# Reading a nanobody interface on aspartate 1-decarboxylase

The starting design was a nanobody modelled against bacterial aspartate 1-decarboxylase, lying mainly across the target's strands and its N-terminal end.

Target sequence: MKRMILKSLIHGAVVKEANIDYVGSITIDEELMEKSGLSENETVFVVDRSNGNRIYTYVIKGDRGSGMIAMNGAAAHRVKEGDVIDIMAFVLSEGQINPLAIEVNDSNGFLRNIDSDRL

Starting nanobody: QVQLQESGGGLVQAGGSLRLSCAASGSLSSINIMGWYRQAPGKQRELVAAILVEILIYYANSVKGRFTISRDNAANTVYLQMNSLKPEDTAVYYCNVWDFIGVLRFKDYWGQGTQVTVSS

Predicted complex (target, then binder):
């Protein structure tokens, strides 16, 4: 049976920039993309823990190790600089998958993998 | 804790339409996936359509262009509008909610199913 399954999670990221003049997207530090299994142009769901807003956008690669998380275009109206967010990607899968889930610090530095066995 | 109540199934002639509804009673978290599955006699249950909040939508190829999923978040209700129905759409249709109750923690809820029968 196919299901829509969580593939990737970046938990507790801090929005560093919000740029309303760009095409709608989210810029993510390439190191965080690699650790969470995200690809450039992949669709992600963003939940803003600071205001409860939710948006759907796609990923643009940011400079590796920069800690950059930027909301671009229309997304910047819903999710603002300084907000704490969760970034999620979903995939259609027939089998079990272990999501690549990571937690980050206040500077968007990698802290740890989140173990799905604790579910 | 969460119970799903489906309605709207029945018998319809080929080319006709039906609208399925599924209301969730109880408290859902702010993030959940609502969906419709179907099971025909002698077949495995298959995903028909799913919706994350009102943004990320999936359709099975066999129903694209004919079926539309939608939801009313205030009423915790998901709908399936089924147009241009074919005999091969005959199945028990199940509502599903996958509720995200914590970091990497889920609750999986299923309805009892509603029969859809499409006569030729």
């Amino acid at each position: 049976m196919k299901r829509m399954i969580l593939k990737s999670l970046i938990h507790g990221a801090v929005v560093k920039e919000a740029n309303i003049d760009y095409v709608g997207s989210i810029t993510i530090d390439e190191e965080l993309m690699e650790k969470s299994g995200l690809s450039e142009n992949e669709t992600v769901f963003v939940v803003d823990r600071s205001n409860g807003n939710r948006i759907y956008t796609y990923v643009i690669k940011g400079d590796r190790g920069s800690g950059m998380i930027a909301m671009n275009g229309a997304a910047a109206h819903r999710v603002k600089e300084g907000d704490v967010i969760d970034i999620m990607a979903f995939v259609l899968s027939e089998g079990q998958i272990n999501p690549l889930a990571i937690e980050v610090n206040d500077s968007n530095g990698f802290l740890r993998n989140i173990d799905s066995d604790r579910l | 804790q969460v119970q799903l109540q489906e309605s709207g199934g029945g018998l319809v002639q080929a080319g006709g339409s039906l609208r399925l509804s599924c209301a969730a009673s109880g408290s859902l978290s702010s993030i959940n996936i609502m969906g419709w599955y179907r099971q025909a006699p002698g077949k495995q249950r298959e995903l028909v359509a799913a919706i994350l909040v009102e943004i990320l939508i999936y359709y099975a190829n066999s129903v694209k262009g004919r079926f539309t999923i939608s939801r009313d978040n205030a009423a915790n209700t998901v709908y399936l509008q089924m147009n241009s129905l074919k005999p091969e759409d005959t199945a028990v249709y199940y509502c599903n909610v996958w509720d995200f109750i914590g970091v990497l923690r889920f609750k999986d809820y299923w309805g009892q199913g509603t029969q859809v029968t499409v006569s030729s």

Residues are numbered sequentially along each chain, not by an antibody scheme. All structures and outcomes here came from prediction, and none was measured in a laboratory.

The binder's CDR1 and CDR2 loops covered a hydrophobic surface that included the target's Met4, Phe45, Tyr56 and Phe90. CDR3 reached toward the target's Leu9, His11 and C-terminal tail, and its Asp108 formed a salt bridge with the target's Arg3. Framework residues lay against the target's Met1 and Lys2. Each variant was made from, and compared with, the best design so far, called the incumbent.

## 1. Position 50

With aspartate in place of Ala50, in CDR2, predicted affinity decreased. The alanine had only grazed the target's Met4. The aspartate formed a salt bridge with the target's Arg54, but in a different pose, so the charge pair was not simply added to the old interface. The incumbent stayed.

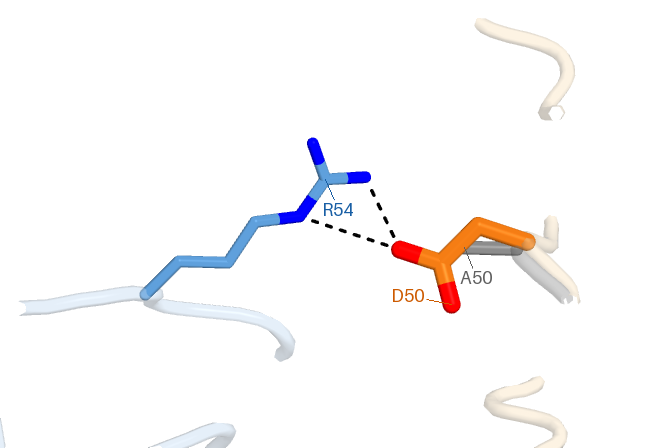
Aspartate in place of Ala50 near the target's Arg54, with the old binder laid onto the new pose, the old side chain gray, the new one orange and target residues blue. In every panel, a dashed line is a polar contact in that particular model; some don't hold up in repeat predictions, and the text doesn't count them.

## 2. Position 58

Glycine in place of Tyr58, also in CDR2, was strongly disfavored by the calculation. The tyrosine had rested on the target's Leu92, and without it no reliable pose emerged. Glycine removes the whole side chain and loosens the backbone, either of which could have mattered.

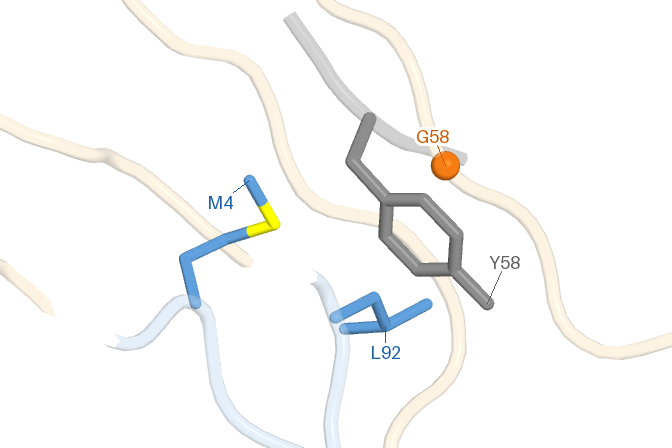
Glycine in place of Tyr58, with the target's Met4 and Leu92.

## 3. Position 50

Threonine in place of Ala50 was predicted to destabilize the complex greatly. The light touch on the target's Met4 gave way to an uncertain placement of the binder. Since aspartate had also fared poorly, this position may have had little room for a larger, polar side chain.

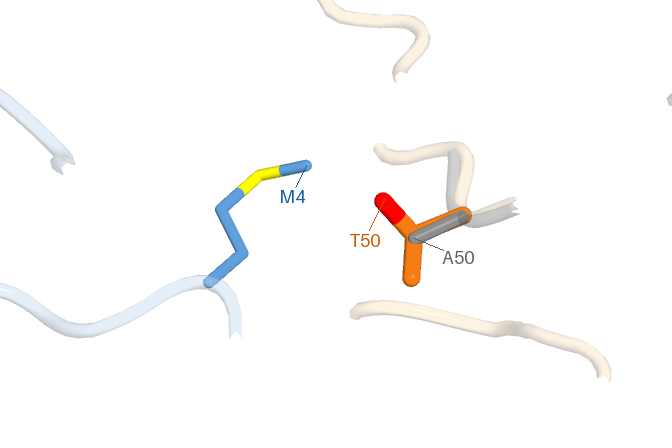
Threonine in place of Ala50 near the target's Met4, with the variant laid onto the earlier pose.

## 4. Positions 31 and 55

This variant put tryptophan in place of Ile31 in CDR1 and leucine in place of Ile55 in CDR2, and predicted affinity fell. Tryptophan kept the isoleucine's contacts with the target's Phe45, Val47 and Met88 and added Arg54. Leucine stayed on the target's Tyr56, while the binder's neighboring Leu56 moved from that ring to Phe45. Wider contact did not mean a better fit, though neither edit could be blamed alone.

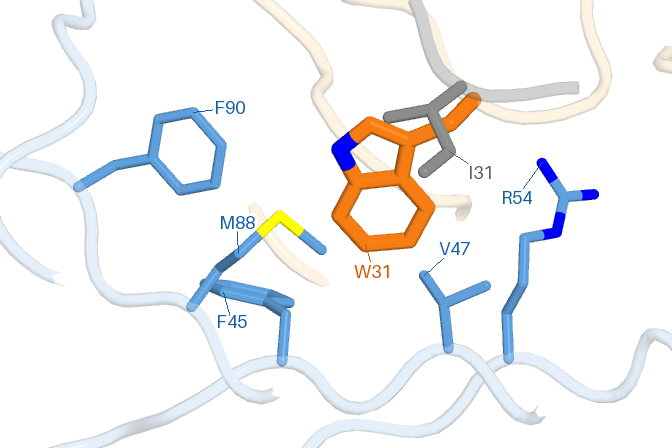
Tryptophan in place of Ile31, with the target's Phe45, Val47, Arg54, Met88 and Phe90.

## 5. Positions 53 and 58

Isoleucine in place of Val53 and leucine in place of Tyr58, both in CDR2, were together disfavored. Position 53 kept the target's Phe45 and now also reached Tyr56, which the binder's Leu56 released. Leucine at 58 still met the target's Leu92. Its greasy side chain may have partly stood in for the ring, since the pose survived as it had not with glycine.

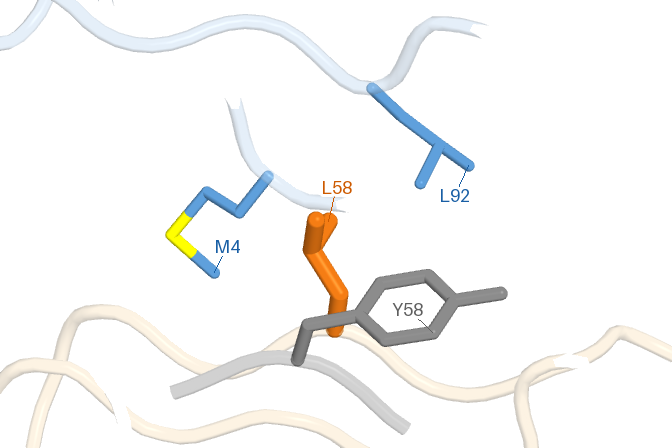
Leucine in place of Tyr58, with the target's Met4 and Leu92.

## 6. Position 52

Predicted affinity dropped sharply with tyrosine in place of Leu52. This CDR2 leucine had sat against the target's Phe45 and Phe90, whereas the variant could not be placed with confidence. A rigid ring bearing a hydroxyl was probably a poor fit against those two phenylalanines.

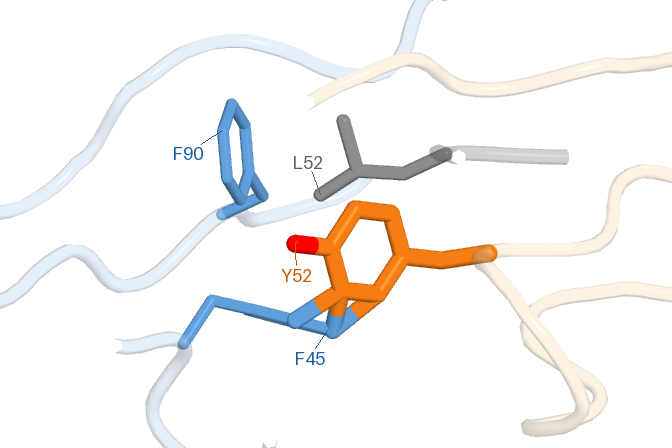
Tyrosine in place of Leu52, with the target's Phe45 and Phe90.

## 7. Positions 50 and 98

The calculation heavily disfavored tyrosine in place of Ala50 combined with methionine in place of Trp98. The CDR3 tryptophan had covered the target's Arg3 and Ile5, with the alanine close to Met4, and no dependable pose remained. Crowding at 50 would fit the earlier results, but losing the broad indole ring could also have contributed.

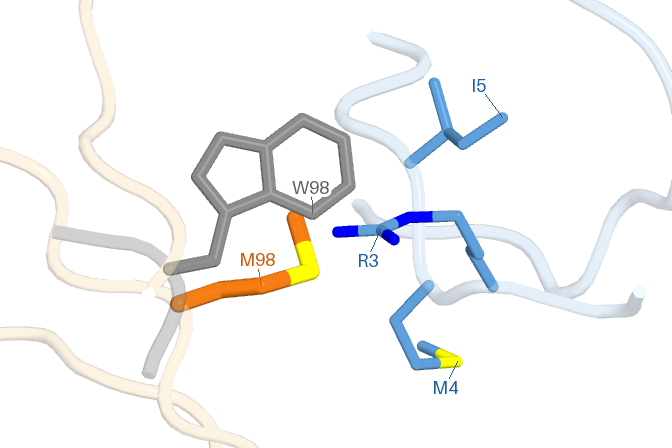
Methionine in place of Trp98, with the target's Arg3, Met4 and Ile5.

## 8. Positions 104 and 105

Glutamine in place of Leu104 and serine in place of Arg105, both in CDR3, caused a large decrease in predicted affinity. The leucine had nestled among the target's Leu9, Pro99, Ala101, Ile114 and Ser116, and the arginine had lain along Leu119. The variant had no well-defined pose, plausibly because both edits withdrew nonpolar surface from a largely hydrophobic patch.

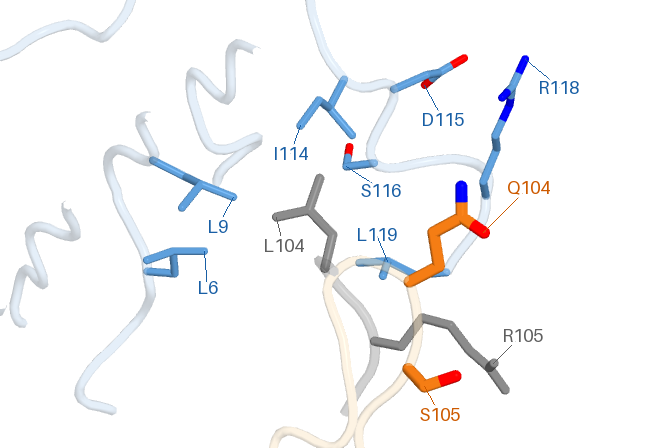
Glutamine in place of Leu104 and serine in place of Arg105, laid onto the earlier pose, with target residues including Leu6, Leu9, Ile114 and Leu119.

## 9. Positions 30 and 31

Aspartate in place of Ser30 and valine in place of Ile31, both in CDR1, were predicted to stabilize the complex greatly. The serine's backbone hydrogen bond to the target's Arg54 gave way to a salt bridge with Arg78, on a helix. The smaller valine kept the target's Phe45 but exchanged Val47 and Met88 for Ile55 and Tyr56.

The pose shifted as well. The binder's Trp98 moved onto the target's Phe45 and Phe90, and its Tyr58 gained Lys2. Meanwhile its Ile33 and Leu52 left Phe90, and its Val53 left Phe45. The new charge pair and the smaller side chain may have allowed a better seating, though their shares could not be separated. This variant became the incumbent.

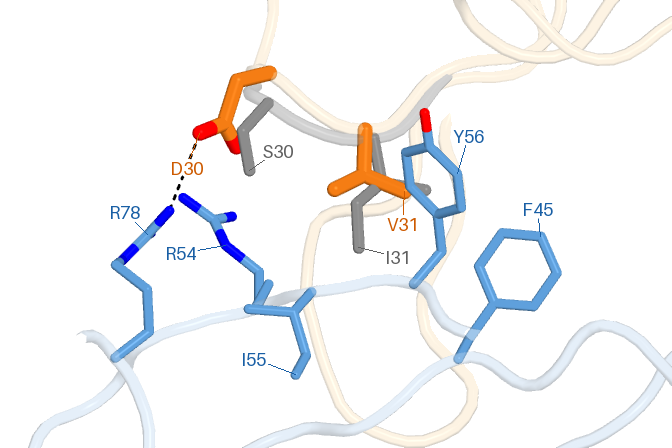
Aspartate in place of Ser30 and valine in place of Ile31, with the target's Phe45, Arg54, Ile55, Tyr56 and Arg78 and the old binder laid onto the new pose.

## 10. Position 33

With valine in place of Ile33, in CDR1, predicted affinity fell steeply. Both residues touched the target's Met4, but the pose moved. The binder's Asp30 lost its bridge to Arg78 and its Val31 left the target's Ile55 and Tyr56, while several CDR2 contacts of the starting design returned. One methyl group apparently helped hold the newer seating, so the incumbent kept isoleucine.

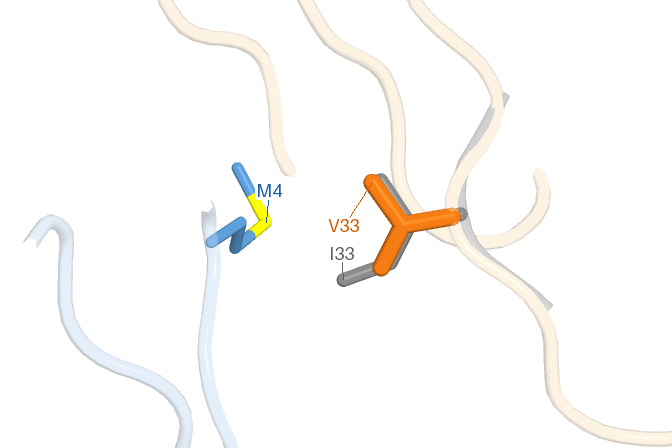
Valine in place of Ile33 beside the target's Met4, with the old binder laid onto the new pose.

## 11. Positions 98 and 102

Tyrosine in place of Trp98 together with serine in place of Gly102, both in CDR3, was strongly disfavored. Tryptophan had spanned the target's Met4, Phe45 and Phe90, whereas tyrosine only brushed Arg3, Met4 and Ile5. Glycine had lain near the target's Val47 and Arg54, and serine made no lasting contact. The pose slipped and the bridge to Arg78 broke again. The smaller ring may have failed to fill the site, or the loop may have needed glycine's flexibility.

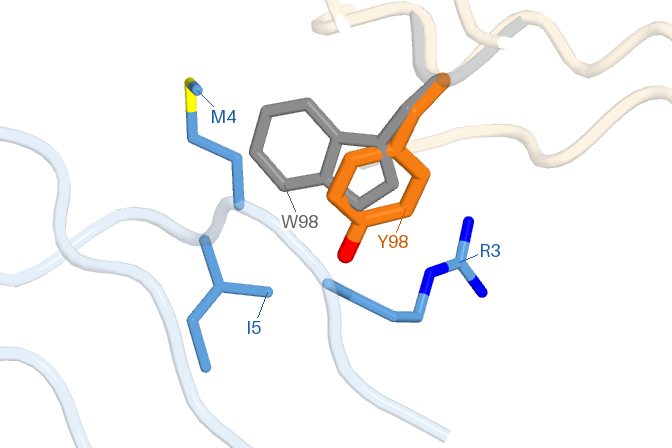
Tyrosine in place of Trp98, with the target's Arg3, Met4 and Ile5 and the old binder laid onto the new pose.

## 12. Position 101

Leucine in place of Ile101, in CDR3, increased predicted affinity. The isoleucine had made a backbone hydrogen bond to the target's Arg54, which the leucine hardly touched. The binder's Val31 gained contact with that arginine, and its Leu104 lost the target's Met88. These changes did not readily explain the gain. Leu101 was carried forward in the new incumbent.

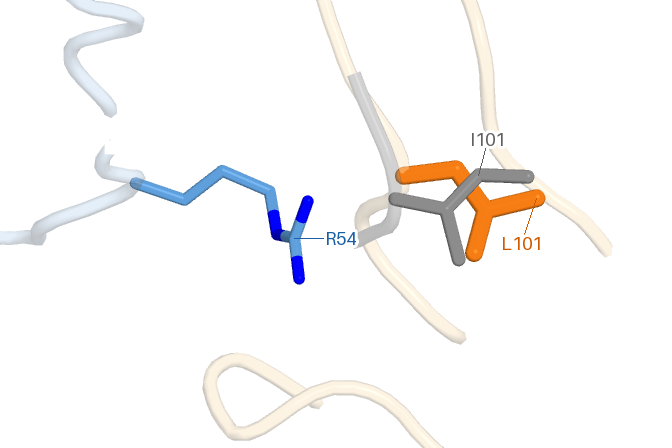
Leucine in place of Ile101, with the target's Arg54.

## 13. Positions 103 and 106

Methionine in place of Val103 and valine in place of Phe106, both in CDR3, were predicted to be highly destabilizing. Position 103 moved from the target's Val47 and Asp86 to His11, and position 106 lost its hold on Phe90. The pose shifted, pulling the binder's Val31 off the target's Arg54, Ile55 and Tyr56. Loss of ring-to-ring packing was a plausible cause, though it was not tested alone.

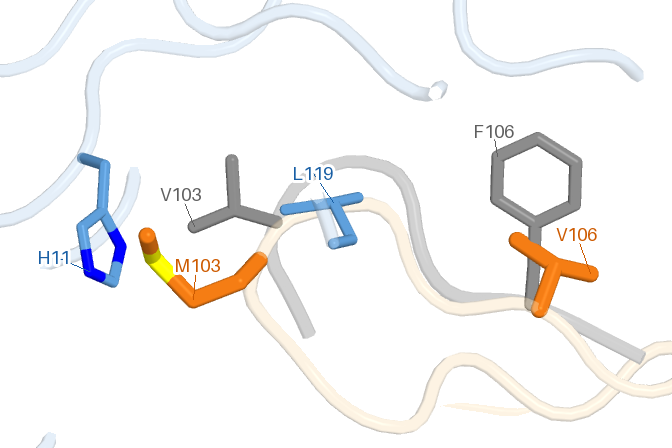
Methionine in place of Val103 and valine in place of Phe106, with the target's His11 and Leu119 and the old binder laid onto the new pose.

## 14. Position 52

A large decrease in predicted affinity followed from valine in place of Leu52. Leucine had packed against the target's Phe45 and Tyr56, but the shorter valine scarcely reached Phe45, and the binder's Trp98 lost that ring too. Taken with the tyrosine variant, this suggested a site sensitive to both too little and too much bulk.

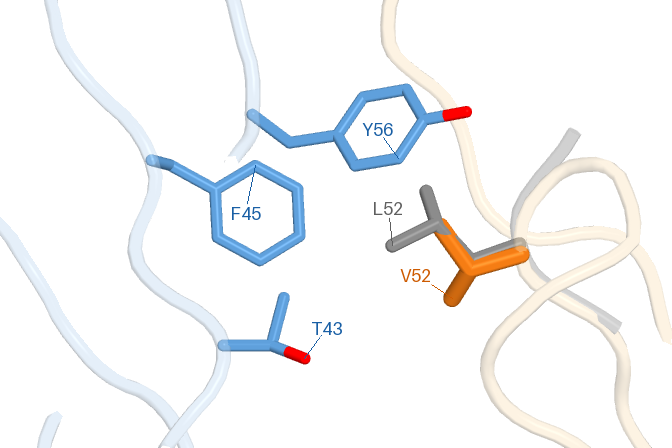
Valine in place of Leu52, with the target's Thr43, Phe45 and Tyr56.

## 15. Position 104

The calculation disfavored phenylalanine in place of Leu104. Both side chains met the target's Leu6, Leu9 and Leu119, and the binder's Phe100 even gained Phe90. The contacts alone did not account for the loss, though a flat ring may have fitted less snugly among leucines.

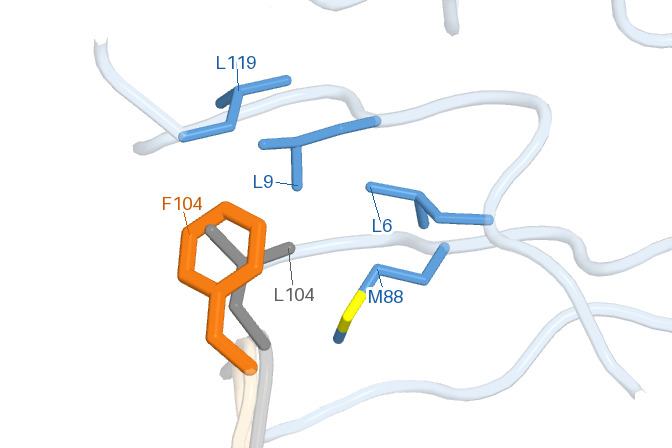
Phenylalanine in place of Leu104, with the target's Leu6, Leu9, Met88 and Leu119.

## 16. Positions 58 and 100

Threonine in place of Tyr58 and proline in place of Phe100 lowered predicted affinity drastically. The tyrosine had lain on the target's Lys2 and Leu92, and the CDR3 phenylalanine on Phe45, Val47, Arg54 and Met88. No convincing pose was found. Two aromatic supports had gone at once, and proline may also have distorted the loop.

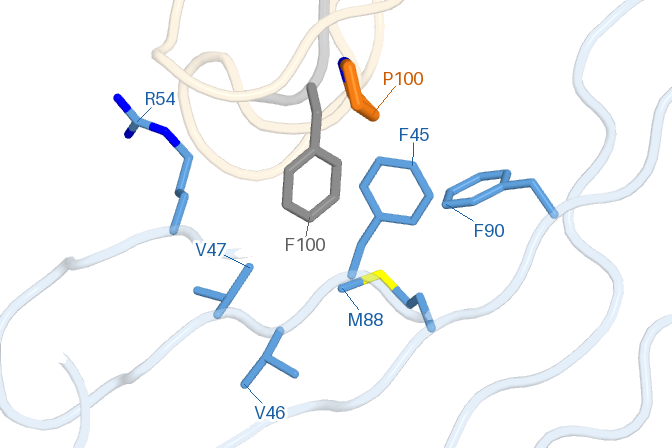
Proline in place of Phe100, laid onto the earlier pose, with the target's Phe45, Val46, Val47, Arg54, Met88 and Phe90.

## 17. Positions 58 and 102

Aspartate in place of Tyr58, paired with asparagine in place of Gly102, was predicted to destabilize the complex severely. Aspartate formed a salt bridge with the target's Lys2 but gave up Leu92. Asparagine lost glycine's faint contacts with the target's Val47, Arg54 and Met88. The binder's Leu47 also left Lys2, and its Trp98 left Phe45 and Phe90. The charge pair, even with new contacts from the binder's Phe100 and Phe106, apparently could not repay the lost packing.

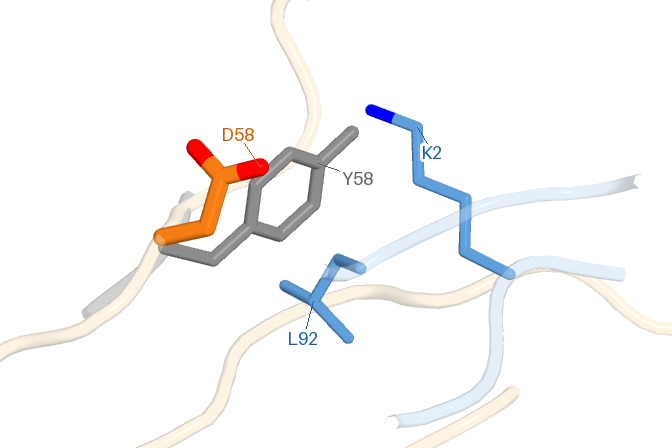
Aspartate in place of Tyr58, with the target's Lys2 and Leu92.

## 18. Positions 53 and 103

Isoleucine in place of Val53 and tyrosine in place of Val103 were together favored by the calculation. Position 53 remained on the target's Tyr56. Tyrosine gave up the target's Val47, kept Asp86 and reached Leu9, His11 and Met88, a mixed surface that suits a ring with a polar tip. The binder's Asp30 also gained a salt bridge with Arg54. The larger change in contacts lay at 103, but neither edit was isolated, and both entered the incumbent.

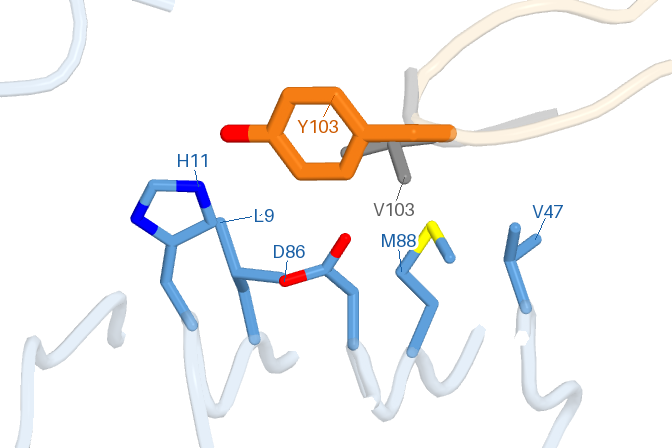
Tyrosine in place of Val103, with the target's Leu9, His11, Val47, Asp86 and Met88.

## The resulting design

That last incumbent was the best design overall, with a confidently modelled interface and predicted affinity far above that of the start. It carried Asp30, Val31, Ile53, Leu101 and Tyr103.

Final nanobody: QVQLQESGGGLVQAGGSLRLSCAASGSLSDVNIMGWYRQAPGKQRELVAAILIEILIYYANSVKGRFTISRDNAANTVYLQMNSLKPEDTAVYYCNVWDFLGYLRFKDYWGQGTQVTVSS

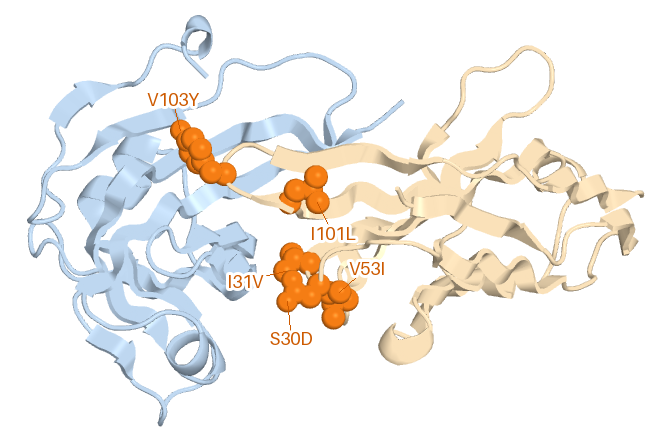
The whole final complex, with the target pale blue, the binder pale orange and the side chains that differ from the start as orange spheres.

## What the target wants from a binder

The predictions favored close hydrophobic cover of the target's strands, centered on Phe45, Tyr56, Met88 and Phe90. The binder supplied this with aromatic Trp98, Phe100 and Phe106 and aliphatic Val31, Leu52 and Ile53. Size mattered: isoleucine was preferred at 33 against the target's Met4, and leucine both at 52 and at 104, which faced the target's Leu6 and Leu119.

Around that core, the calculations favored designs with an acidic residue at 30 facing the target's Arg54 and Arg78, leucine at 101, and tyrosines at 58 and 103, covering the target's Lys2 and Leu92 and its His11 and Asp86, respectively. The binder's Asp108 bridge to Arg3 and its framework contacts with Met1 were present at both start and finish, but were never tested.

Every variant that enlarged Ala50 or Gly102, or replaced Tyr58, Trp98, Phe100 or Phe106, was disfavored, although many of these edits came in pairs. The predictions argued for keeping those residues, and against accepting a new salt bridge at the expense of hydrophobic packing.